User: What surface does this nanobody cover on its target, a chemosensory protein from Neoptera?

Target sequence: MKSLLILCLVIAAVWARPETYDTRYDDFDAETLVENVRLLKAYGHCFLGTGPCTPEGSDFKKTIPDALRTGCGKCTAKQRHLIRVVVQGFRSKTPDLWQQLVKKEDPNGQYKEIFTRFLNGSD

Starting nanobody: QVQLVESGGGLVQPGGSLRLSCAASGFTLSKDFMIWVRQAPGKGPEWIAYILQRKTYTRDDSTKGRFTISRDNAKNTLYLQMTSLKPEDTALYYCARPPSEDDDDYYRGPGTQVTVSS

Model: It covers helices and loops between target Thr32 and Glu56, where a largely hydrophobic patch of Leu39, Ala42, Tyr43 and Pro52 adjoins the positively charged Arg38 and Lys41. Both chains are numbered sequentially, without an antibody scheme. Every structure and binding outcome here is computed rather than measured.

User: What does K55L do?

Model: Predicted binding is weaker. In CDR2, binder Lys55 rests against target Thr32 and hydrogen-bonds to it. A leucine side chain cannot make that bond, which may matter here, but the mutant has no reliable placement to inspect.

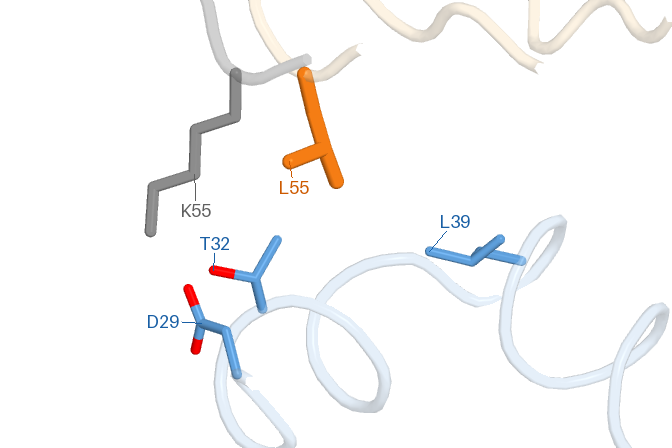
K55L beside target Asp29, Thr32 and Leu39, with the old side chain gray, the new one orange and target residues blue. Dashes in these pictures mark polar contacts in a single prediction; the discussion ignores those that don't recur across predictions.

User: And Y57S, in the same loop?

Model: Computed binding is about unchanged, so the starting design remains the current lead. Serine gives up the tyrosine's packing and hydrogen bond with target Glu56, while binder Lys55 and Arg59 lose hold of target Thr32 and Pro55. The contacts do not explain why this costs so little.

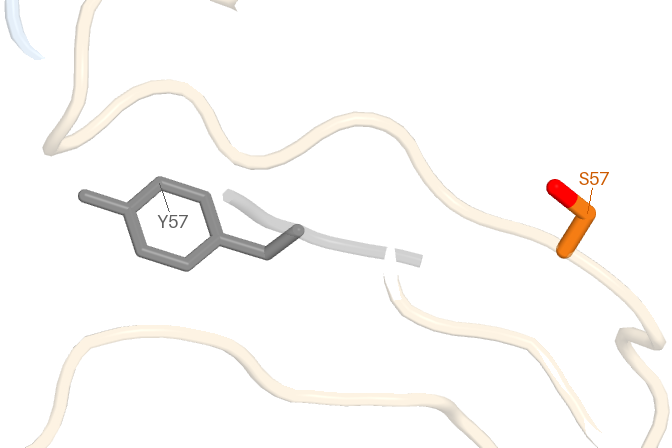
Y57S, with the old binder laid onto the new pose and no target residue near enough to draw.

User: What about P99A in CDR3?

Model: The mutant is inferior by the score. Binder Pro99 only grazes target Arg38, yet the alanine version cannot be placed with confidence. Proline's rigid ring may help shape the loop.

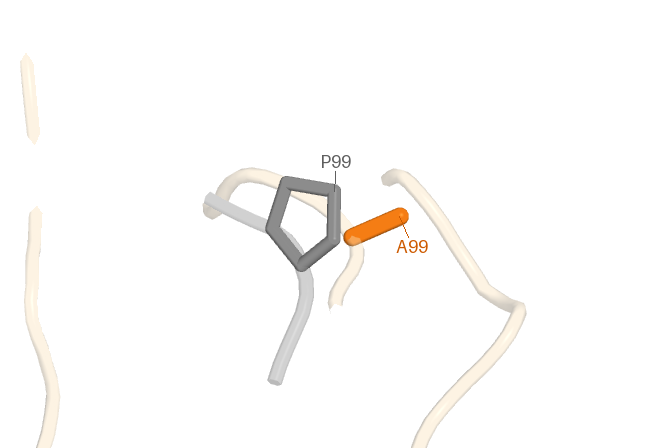
P99A, with no target residue close enough to show.

User: What if K55L, S100T and Y106F come together?

Model: The modelled interface improves, making this the current lead. Binder Leu55 just brushes target Thr32 and Asn36. In CDR3, Thr100 still lies against target Arg38 but lacks serine's backbone hydrogen bond to target Lys41. Binder Phe106 meets target Pro52, whereas the tyrosine had no lasting contact. An aromatic ring suits proline's nonpolar face, though no single substitution can take the credit.

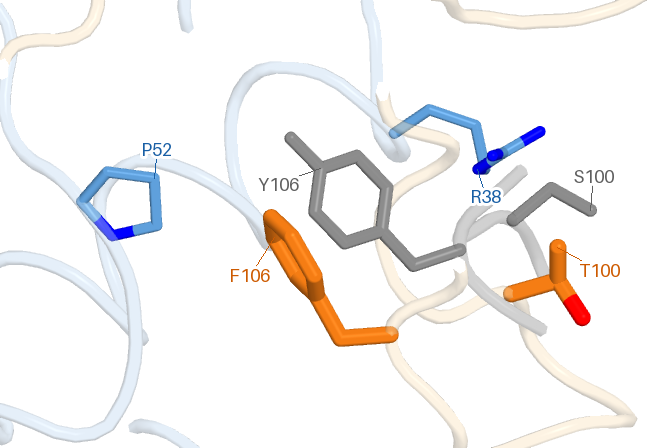
S100T and Y106F with target Arg38 and Pro52.

User: How does F33I with R97F fare?

Model: Computed binding goes down sharply, and the pose is uncertain. In the current lead, CDR1's Phe33 covers target Arg38, Leu39 and Ala42, while CDR3's Arg97 skims that arginine. Either isoleucine's branching near the backbone or the new ring could fit poorly.

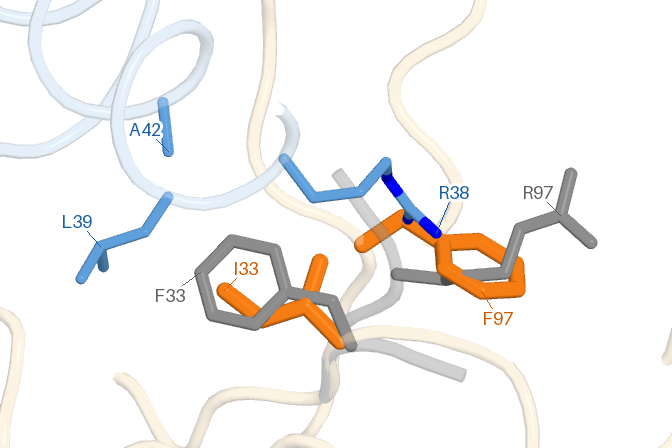
F33I and R97F laid onto the earlier design's pose, near target Arg38, Leu39 and Ala42.

User: What happens with D105P?

Model: Predicted binding is far weaker, with no dependable pose. Binder Asp105 has no consistent target contact, so the effect may be indirect: proline restricts the backbone and removes its amide hydrogen, possibly distorting CDR3.

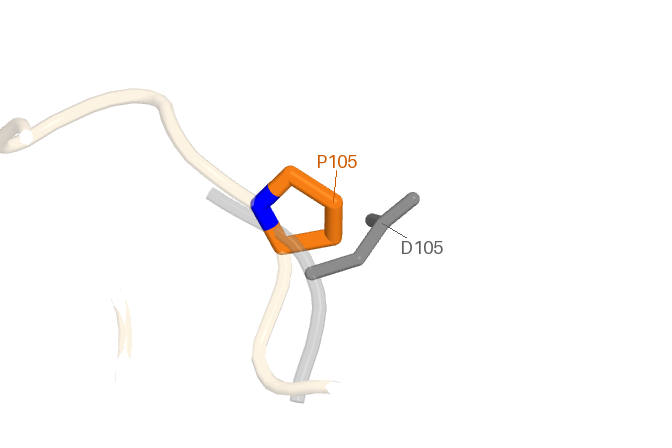
D105P, with no target residue within drawing distance.

User: And F33D with T100W?

Model: This mutant is far inferior by the score and cannot be reliably positioned. Aspartate puts a charge where binder Phe33 meets target Leu39 and Ala42 as well as Arg38. Tryptophan adds bulk where binder Thr100 touches that arginine. Charge burial or crowding could be responsible.

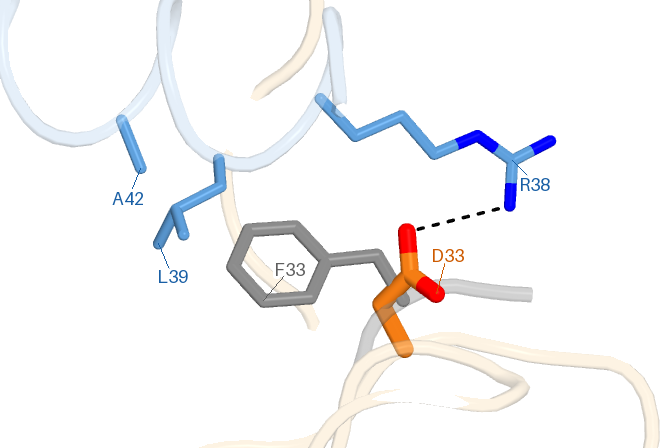
F33D with target Arg38, Leu39 and Ala42.

User: What does F33L do?

Model: Predicted binding is much stronger, and this becomes the current lead. Leucine keeps contact with target Arg38 and Leu39 but releases Ala42, which binder Pro98 now touches. Target Arg38 trades backbone hydrogen bonds with binder Pro98 and Pro99 for one with binder Lys31, and binder Thr100 gains one to target Lys41. The smaller hydrophobic side chain seems to let the neighbouring loops settle more favorably.

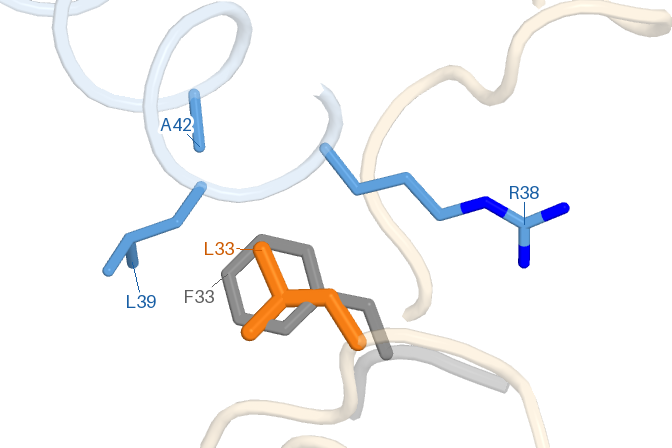
F33L among target Arg38, Leu39 and Ala42.

User: How about T56I with P98G?

Model: Computed binding goes up, so both join the current lead. Binder position 56, in CDR2, has no persistent target contact before or after. Glycine drops the proline's contact with target Ala42, but binder Pro99 moves from target His45 onto Lys41 and Ala42, and binder Glu101 gains a backbone hydrogen bond to that lysine. Glycine's flexibility might permit this shift, although neither substitution is tested alone.

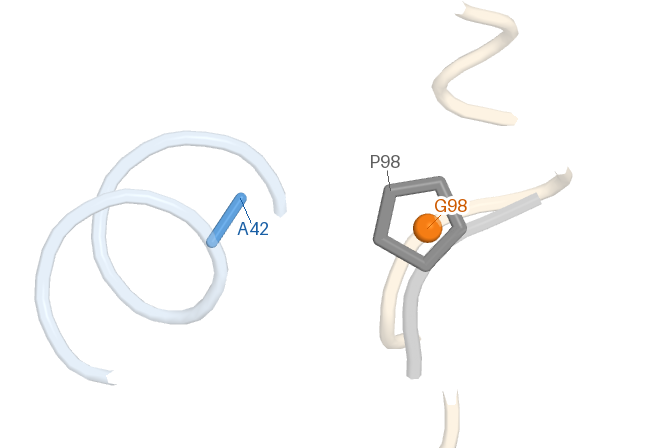
P98G beside target Ala42.

User: What comes of L33F, Y57T and T100S?

Model: The modelled interface deteriorates greatly. Binder Phe33 reaches target Ala42 again, Ser100 keeps threonine's contacts, and Thr57 loses the tyrosine's hold on target Thr54 and Glu56, hydrogen bond included. Binder Glu101 also loses its packing and salt bridge with target Arg38. Reversing F33L probably contributes, given its effect alone.

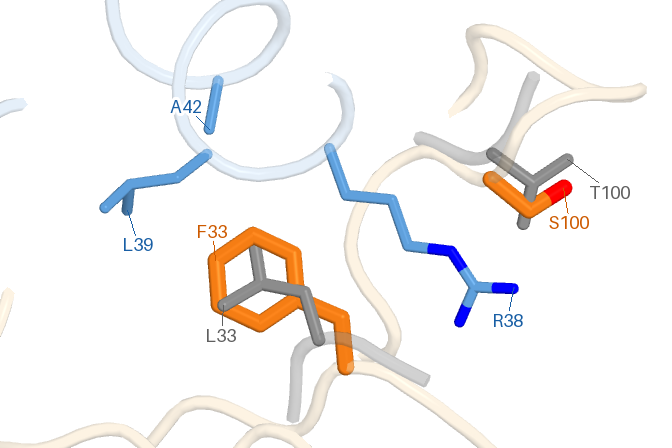
L33F and T100S with target Arg38, Leu39 and Ala42.

User: And L55Q, Y57G and P99V?

Model: Predicted binding is far weaker, and no trustworthy pose emerges. The substitutions disturb binder Leu55 on target Thr32, binder Tyr57 on target Thr54 and Glu56, and binder Pro99 on target Lys41 and Ala42. Lost packing and looser loops are both plausible causes.

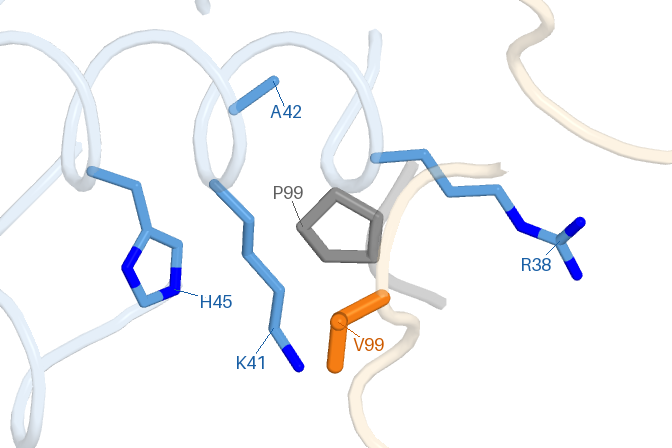
P99V laid onto the earlier design's pose, near target Arg38, Lys41, Ala42 and His45.

User: What about L33Y, Y57W and D102G?

Model: Computed binding goes down steeply, leaving the placement uncertain. Tyrosine returns a ring to the spot beside target Arg38 and Leu39, tryptophan lacks tyrosine's hydroxyl for bonding to target Glu56, and glycine replaces a CDR3 aspartate that hardly reaches target Lys41. Their effects cannot be separated.

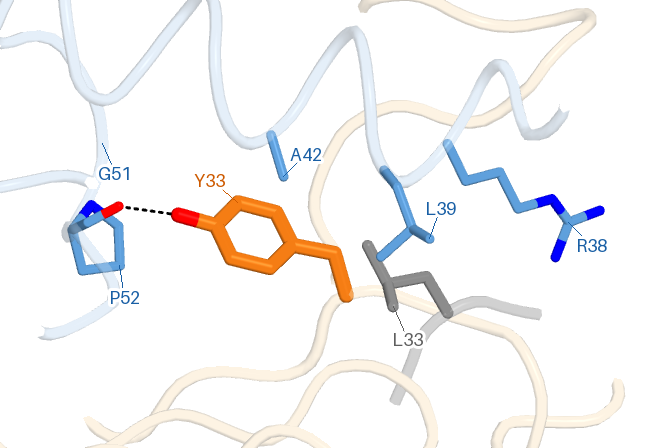
L33Y with target Arg38, Leu39, Ala42, Gly51 and Pro52.

User: How does L52F with Y57W compare?

Model: By the score, this CDR2 pair is far inferior. Binder Phe52 keeps leucine's contact with target Asn36 and adds Arg38. Binder Trp57 lies on target Thr54 and Pro55, losing the Glu56 hydrogen bond. Binder Trp47 gains a hydrogen bond to target Pro52's backbone but leaves Tyr43, and binder Leu33 leaves target Arg38. The larger rings may disrupt the central packing.

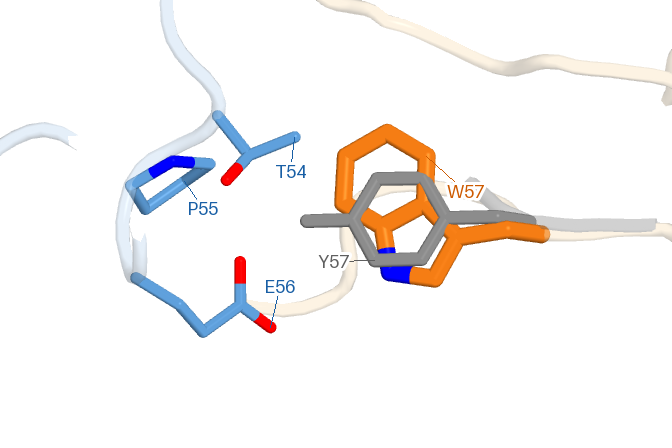
Y57W with target Thr54, Pro55 and Glu56.

User: What do Y50A, P99E and D104Y do?

Model: The modelled interface deteriorates severely, with no credible pose. In the current lead, CDR2's Tyr50 touches target Leu39, and binder Pro99 sits on target Lys41 and Ala42. Binder Asp104 makes a salt bridge to target Lys41 and a backbone hydrogen bond to His45. Removing two rings and that charge pair may all contribute.

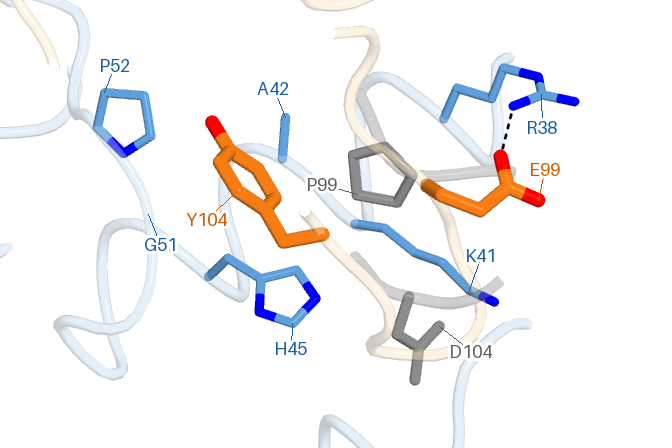
P99E and D104Y with target Arg38, Lys41, Ala42, His45, Gly51 and Pro52.

User: And P99S?

Model: Predicted binding is much weaker. Serine still touches target Lys41 but no longer Ala42. Binder Glu101 and Asp104 lose their backbone hydrogen bonds to target Lys41 and His45, and binder Phe106 comes off target Ala42. Together with P99A, this suggests that proline organizes CDR3.

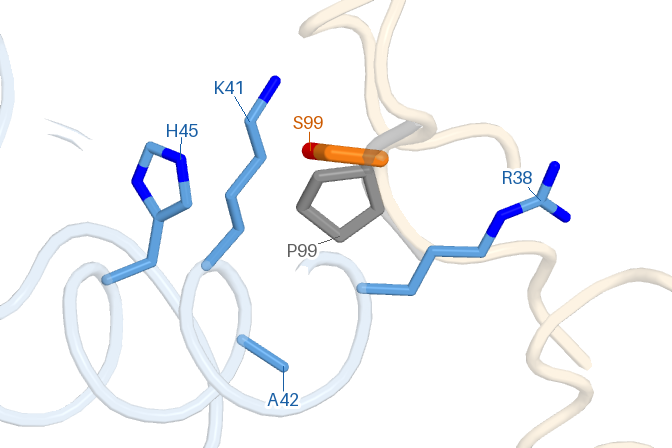
P99S with target Arg38, Lys41, Ala42 and His45.

User: Which design is best overall?

Model: The one carrying F33L, K55L, T56I, P98G, S100T and Y106F. Its interface is confidently modelled, and its predicted binding is far stronger than the starting nanobody's.

Final sequence: QVQLVESGGGLVQPGGSLRLSCAASGFTLSKDLMIWVRQAPGKGPEWIAYILQRLIYTRDDSTKGRFTISRDNAKNTLYLQMTSLKPEDTALYYCARGPTEDDDDFYRGPGTQVTVSS

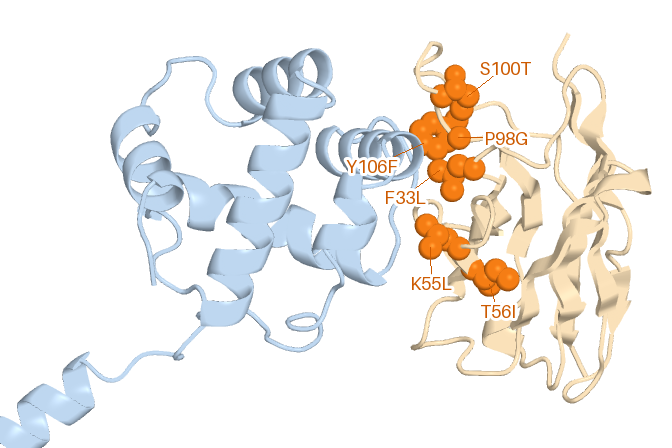
The final complex, with the target pale blue, the binder pale orange and side chains that differ from the start as orange spheres.

User: What does this target want from a binder?

Model: The predictions favor a hydrophobic centre: compact leucine at binder position 33 against target Arg38 and Leu39, with binder Tyr50, Phe106 and framework Trp47 covering the patch from target Leu39 to Thr54. That tryptophan is never varied, so its role is inferred from contacts.

Around this centre, the favored design pairs binder Asp32 and Glu101 with target Arg38, and binder Asp104 with target Lys41. CDR3 does best with Pro99, here flanked by glycine and threonine. Binder Tyr57 hydrogen-bonds to target Glu56, though serine is tolerated there in the starting design.

The predictions argue against replacing binder Pro99, introducing proline at 105 or restoring phenylalanine at 33. Larger rings at binder positions 52 and 57 also look unfavorable, although that evidence comes only from combined substitutions.